# Nanobody mutations against a bacterial cupin domain protein

Target, a bacterial cupin domain protein: MPIIQGPNANVPTAEFAHWGLATFKTGMRNVTRAHFHDCDEFVFMISGVMVMRSEGVEYTLRKGDVLVTRMGDEHEILEILEDTTYFWLETELRGRKRTGHLHRGEDD

Starting nanobody, numbered sequentially: QVQLQESGGGLVQAGGSLRLSCVASGRTSSDDIYVWFRQAPGKERKFVAAIGFGKANYAESVKGRFTISRDNAKNTVHLQMNSLKPEDTAVYYCHSFSTEELVMYWGKGTQVTVSS

In silico complex, binder last:
Amino acid sequence: MPIIQGPNANVPTAEFAHWGLATFKTGMRNVTRAHFHDCDEFVFMISGVMVMRSEGVEYTLRKGDVLVTRMGDEHEILEILEDTTYFWLETELRGRKRTGHLHRGEDD
Amino acid sequence: QVQLQESGGGLVQAGGSLRLSCVASGRTSSDDIYVWFRQAPGKERKFVAAIGFGKANYAESVKGRFTISRDNAKNTVHLQMNSLKPEDTAVYYCHSFSTEELVMYWGKGTQVTVSS
């Protein structure tokens, strides 16, 4: 099996679906629109500090934290307090099996 | 660099159990995140279970049947698979995400075949 290396390494989604890296710079605000997925998502905080809201609750996430959003949970990244890198994983699509960011009032 | 070797696959009857092992060698860290994926013929590789930062996470389809665990002293991750079903048939791949290097490593996989 090949090794995929580096912060910007691309992984073919057809073979290694549903994981990746995210990086954000200090001072970014409202980084994502509030959204949900047709899968569960796990965010592993590698470095930095960021504020996320999930289902109305704000979390300040730091290195070593894991945030779990379940299928249908509305979440968003509110603010990047320190340069942040996290590793994310998504489960197989369930329900209506739609890809990407889905929005309440539009896709629900 | 990290090298991964999976073992413990085989042929088992539906309802049976298997225990997969993934031995990691090379430059490993207790902060590395380990992930089992599986791939059935003609299908995309799908998430099964992950362990990282002391927390285990599972795909919905295996929750309650599979248990992931890590033995840091032996640099080994296990996947205990109980109540196996024919739909669990796949090649199971161990992956290690190095939090220091920010890269993913994986092994050659181990075949699991569940007969009815």
């Amino acid at each position: 099996m090949p090794i995929i290396q580096g912060p910007n390494a691309n992984v073919p989604t057809a073979e290694f679906a549903h994981w990746g890296l995210a990086t954000f710079k200090t001072g970014m605000r409202n980084v994502t629109r509030a959204h949900f997925h047709d899968c569960d998502e796990f965010v592993f905080m590698i470095s930095g500090v960021m504020v996320m809201r999930s289902e109305g609750v704000e979390y300040t996430l730091r290195k070593g934290d894991v945030l779990v959003t379940r299928m249908g949970d509305e979440h968003e990244i509110l603010e990047i307090l320190e340069d942040t890198t996290y590793f994310w994983l998504e489960t197989e699509l369930r329900g209506r099996k739609r890809t990407g960011h889905l929005h309440r009032g539009e896709d629900d | 660099q990290v090298q991964l070797q999976e073992s413990g696959g085989g042929l088992v009857q539906a309802g049976g159990s298997l225990r997969l092992s993934c031995v990691a060698s090379g430059r490993t860290s207790s902060d590395d995140i380990y992930v089992w994926f599986r791939q059935a013929p003609g299908k995309e590789r799908k998430f099964v279970a992950a362990i990282g930062f002391g927390k285990a996470n599972y795909a919905e389809s295996v929750k309650g049947r599979f248990t992931i665990s890590r033995d840091n002293a032996k640099n080994t991750v296990h996947l205990q698979m109980n109540s196996l079903k024919p739909e669990d048939t796949a090649v199971y791949y161990c992956h290690s995400f190095s939090t220091e290097e920010l890269v993913m490593y994986w092994g050659k996989g181990t075949q699991v075949t569940v007969s009815s």

All structures and binding outcomes here come from computational prediction, not measurement.

## L102I/Y105F

The starting nanobody was the first reference. In its CDR3, L102 rested on the target's L21 and T85, and Y105 on I3. With L102I/Y105F, it was predicted to bind far worse. No reliable pose emerged, and the two mutations could not be judged separately.

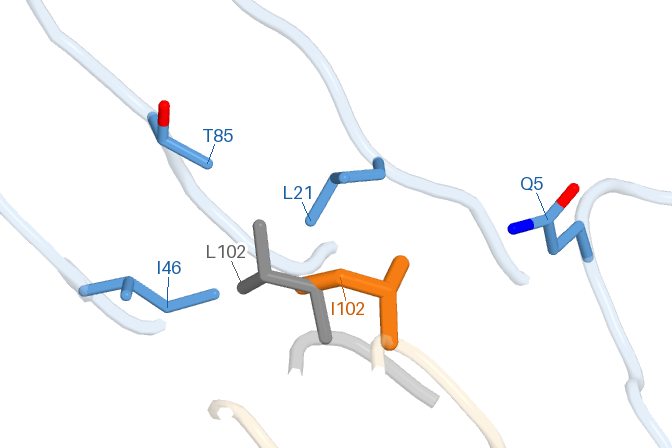
L102I near target Q5, L21, I46 and T85, with the old side chain gray, the new one orange and target residues blue. Here and below, any dashes link polar atoms that lie close in one sampled model; some don't hold up in repeat predictions, and the text doesn't count them.

## L102I

Alone, L102I moved the branch point of the side chain touching target L21 and T85. Predicted binding was again far worse. I102 kept L21 but lost T85, and the binder's K46 lost its salt bridge to target E92. Branching next to the backbone probably fitted this spot poorly.

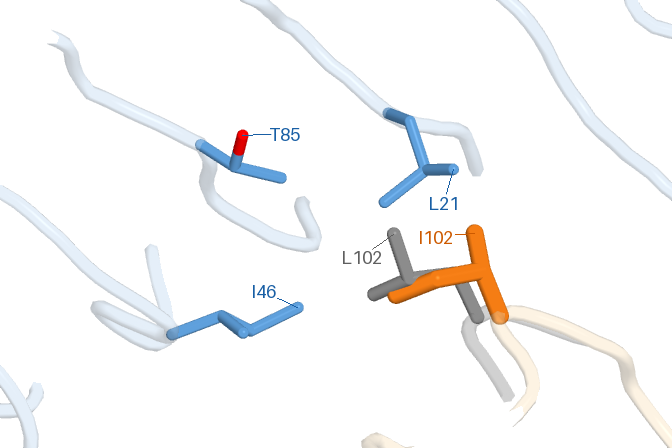
L102I near target L21, I46 and T85.

## F53L

F53, in CDR2, lay against the target's F44, M45, I46, G64 and V66. The F53L variant was predicted to bind far worse and had no dependable pose. Leucine is also hydrophobic, so this patch may need the broad, flat face of a ring.

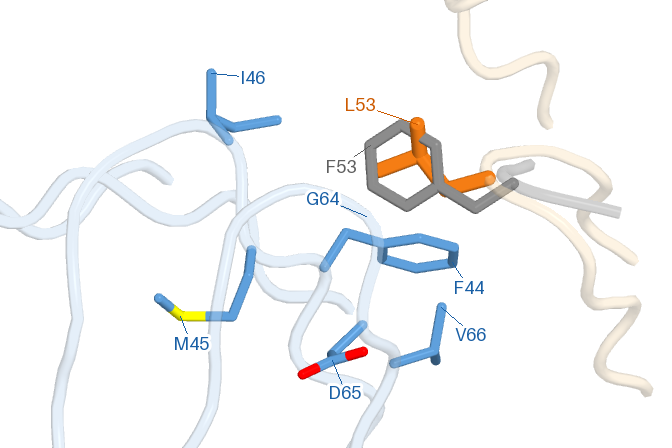
F53L overlaid on the reference pose, with target F44, M45, I46, G64, D65 and V66.

## F97S

F97S put a small polar residue where a CDR3 ring had met target L21 and F87. The variant was predicted to bind far worse, with no convincing placement. Serine likely left those hydrophobic side chains uncovered.

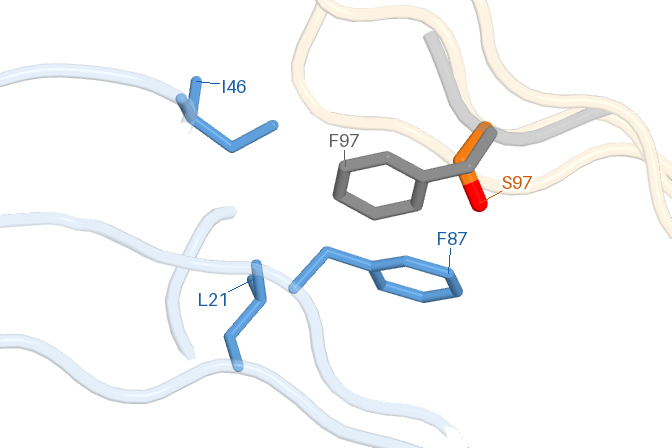
F97S overlaid on the reference pose, with target L21, I46 and F87.

## F97W

F97W instead enlarged the ring facing target L21 and F87. This too gave far worse predicted binding and an uncertain pose. Tryptophan may have been too bulky for the space.

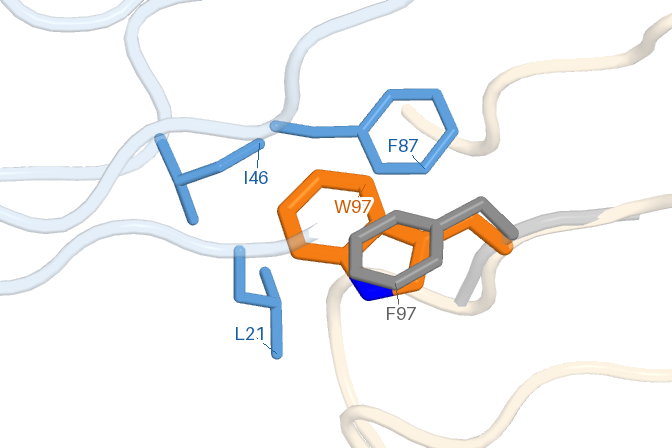
F97W overlaid on the reference pose, with target L21, I46 and F87.

## N57K/V103R

N57 in CDR2 touched target F42, while V103 in CDR3 touched I4 and Q5. Carrying N57K/V103R, the nanobody was predicted to bind far worse. It adopted a different pose, with K57 against W19 and hydrogen-bonded to its backbone, and R103 against P7. Long, charged side chains may have suited the original, largely nonpolar sites poorly, though either mutation could have been responsible.

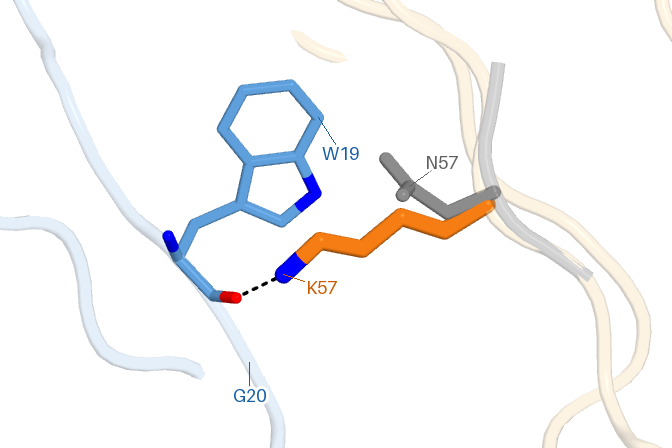
N57K near target W19 and G20, with the old binder overlaid on the new pose.

## L102F/Y105H

L102F/Y105H changed the leucine on target L21 and T85 and the tyrosine on I3. The variant was predicted to bind far worse. F102 kept both partners, but H105 made no lasting contact, and the binder's F53 and W106 lost V66 and I3, respectively. A ring at 102 might have nudged the loop, but its effect was not isolated.

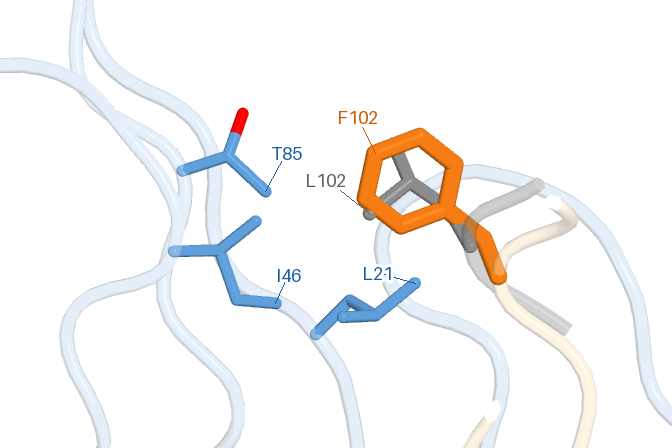
L102F near target L21, I46 and T85.

## I33V/Y58N

I33 in CDR1 sat on target F44 and F87, whereas Y58 in CDR2 only grazed F42 and T91. Together, I33V/Y58N gave far worse predicted binding. V33 retained both rings and N58 still brushed F42, but the pose shifted, breaking the salt bridge from binder K46 to target E92. Valine may have filled the space less well, although Y58N could also have contributed.

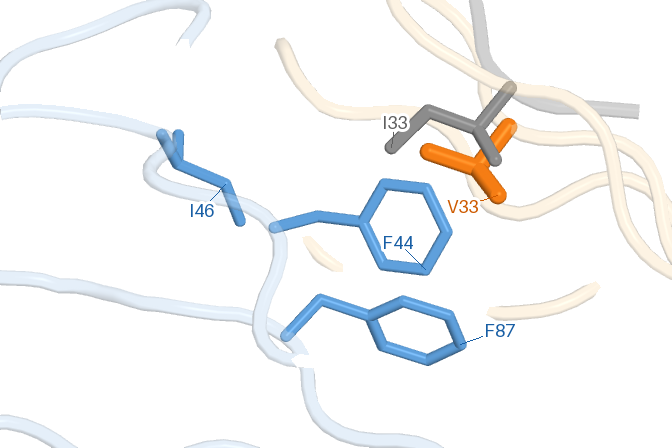
I33V near target F44, I46 and F87.

## N57F/E100D

N57F replaced the asparagine on target F42, and E100D shortened a CDR3 residue with no lasting target contact. This variant was predicted to bind better and became the reference.

In a shifted pose, F57 spread across target F42, F44, V66 and V68, while D100 still had no steady partner. The binder's F97 and L102 gained I46 as F53 lost it. Covering a hydrophobic patch with a ring was the likelier source of the gain, but neither mutation was tested alone.

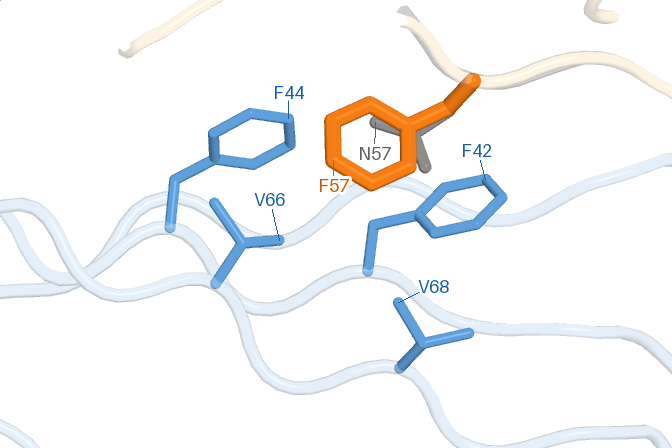
N57F near target F42, F44, V66 and V68.

## F97M

In the new reference, F97 contacted target L21, I46 and F87. F97M was predicted to bind better still and was carried forward as the reference. M97 kept L21 and F87 and traded I46 for W19, while the binder's V35 gained F87. A flexible hydrophobic chain probably settled among these residues more easily than a rigid ring.

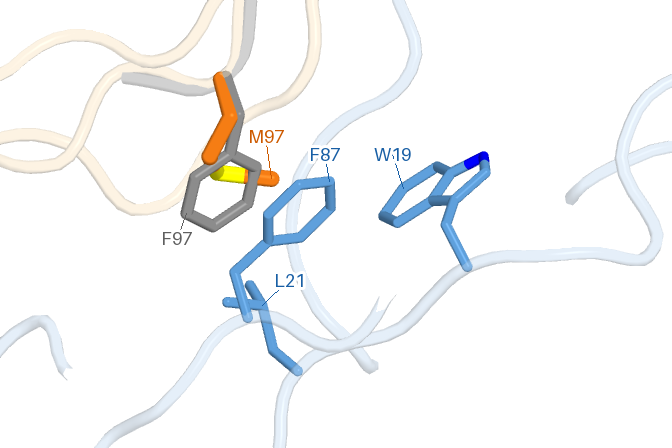
F97M near target W19, L21 and F87, with the old binder overlaid on the new pose.

## M97L/S98D

M97L/S98D altered the methionine on target W19, L21 and F87 and a neighboring serine without a steady contact. Predicted binding was about the same, so the reference stayed. L97 held L21 and F87 but not W19, and D98 found no stable partner. An aliphatic side chain of similar size seemed sufficient, even without W19.

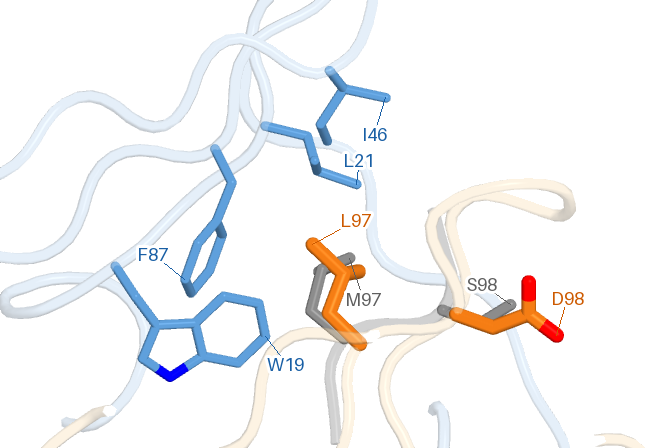
M97L/S98D near target W19, L21, I46 and F87.

## F53Y

F53Y added a hydroxyl to the ring that now lay on target F44, M45 and G64. The variant was predicted to bind about as well as the reference and was not kept. Y53 preserved those contacts, reached V66 and hydrogen-bonded to the M45 backbone. The new bond may only have repaid the cost of taking the hydroxyl out of water.

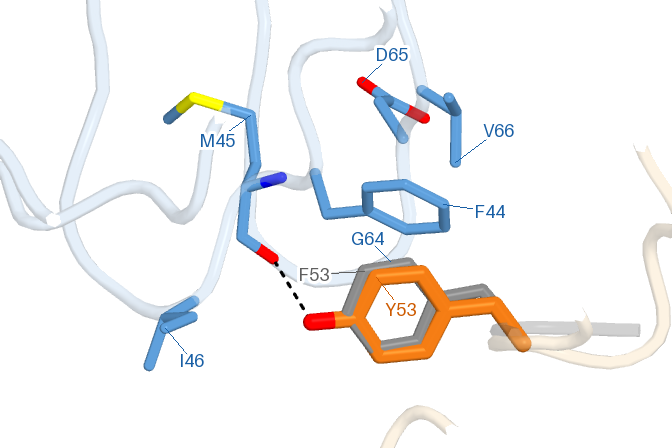
F53Y near target F44, M45, I46, G64, D65 and V66.

## M97Y

M97Y put a ring in place of the methionine touching target W19, L21 and F87. The nanobody was predicted to bind worse. Y97 met L21, I46 and F87, as phenylalanine had, and missed W19, while the binder's F37 lost L89. Because leucine had also missed W19, the ring's bulk and rigidity were the likelier problem.

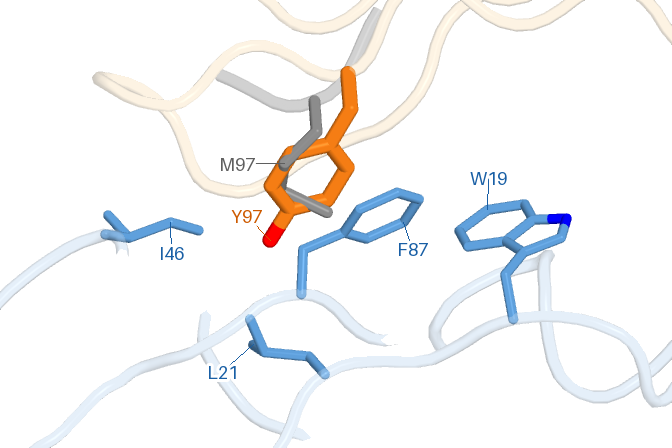
M97Y near target W19, L21, I46 and F87.

## Y58R/Y105R

By this stage Y58 only skimmed target F42, and Y105 had no consistent contact. Y58R/Y105R left predicted binding essentially unchanged, and the reference stood. R58 had no steady partner and R105 just brushed I3. Both probably lay peripheral enough for their charges to stay in water.

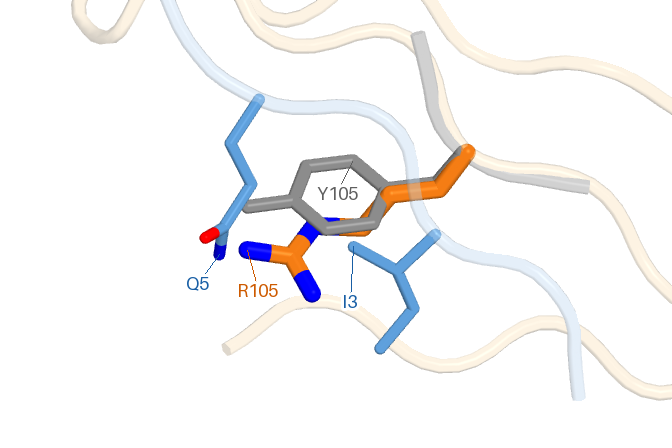
Y105R near target I3 and Q5.

## Y58G

Y58G removed the side chain that skimmed target F42. The variant was predicted to bind about equally well and was not adopted. G58 made no lasting contact, while the binder's K55 regained an earlier contact with V66. The tyrosine appeared dispensable here, which pointed tentatively to I33V as the cause of the I33V/Y58N loss, although that was on an earlier reference.

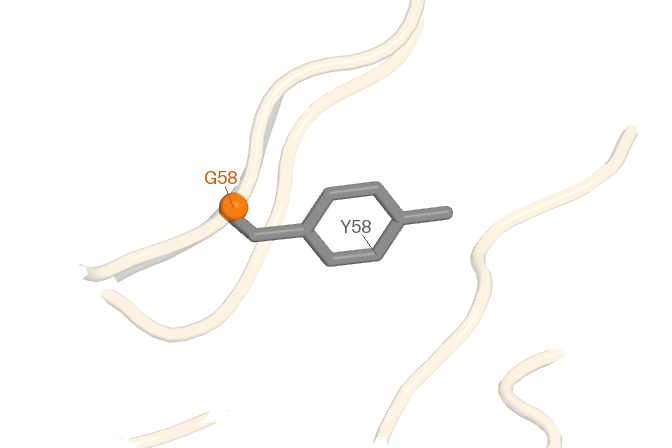
Y58G, with no target residue close enough to draw.

## Y105M

Y105M replaced the CDR3 tyrosine that lacked a steady target contact. Predicted binding hardly moved, and the reference was retained. M105 also had no regular partner, though the pose shifted and the binder's W106 reached target W19. Position 105 seemed to contribute little in this background.

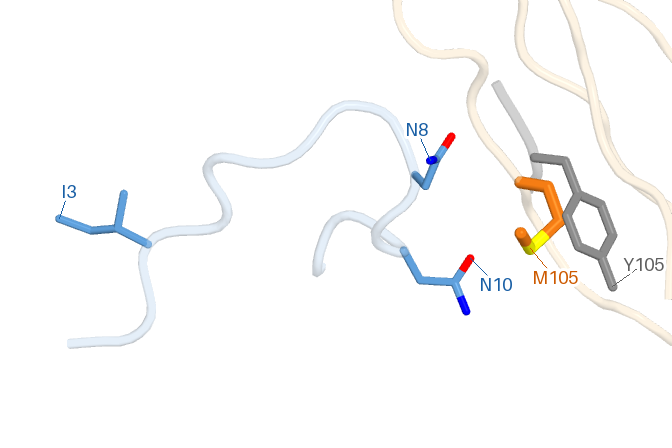
Y105M near target I3, N8 and N10.

## The best design and what the target favors

The best design carried N57F/F97M/E100D and was predicted to bind far better than the start, with a confidently modelled interface.

Its sequence: QVQLQESGGGLVQAGGSLRLSCVASGRTSSDDIYVWFRQAPGKERKFVAAIGFGKAFYAESVKGRFTISRDNAKNTVHLQMNSLKPEDTAVYYCHSMSTDELVMYWGKGTQVTVSS

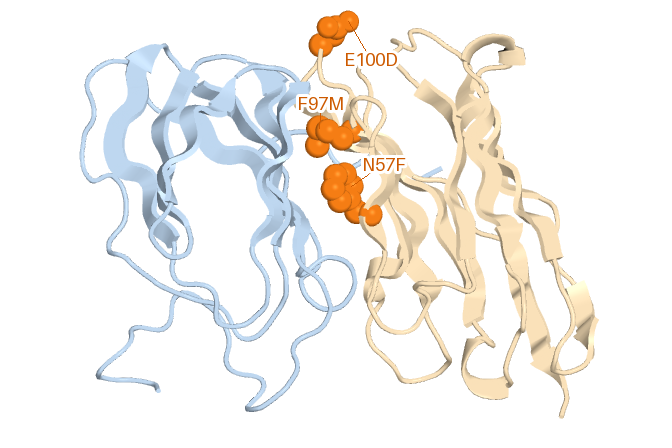
The whole final complex, with the target pale blue, the binder pale orange and side chains differing from the start as orange spheres.

The predictions favor close-fitting hydrophobic cover of the target's strands. In CDR2, they favor phenylalanine or tyrosine at 53, over target F44, M45 and G64, and probably phenylalanine at 57, over F42, F44, V66 and V68. In CDR3, they favor methionine, or apparently leucine, at 97 against L21 and F87, and leucine at 102 against L21, I46 and T85.

The binder's I33, V35, F37, F47 and M104 extended this cover, collectively reaching target W19, F42, F44, F87 and L89. Salt bridges joined binder D31 to target K63 and binder K46 to target E92. None of these residues was varied alone, so their individual importance remains uncertain.

The predictions argue against serine or aromatic rings at 97, leucine at 53 and isoleucine at 102. Paired mutations also suggest caution with phenylalanine at 102, valine at 33 and positive charges at 57 or 103. Positions 58 and 105 tolerated very different side chains in the best design, but no substitution there improved predicted binding.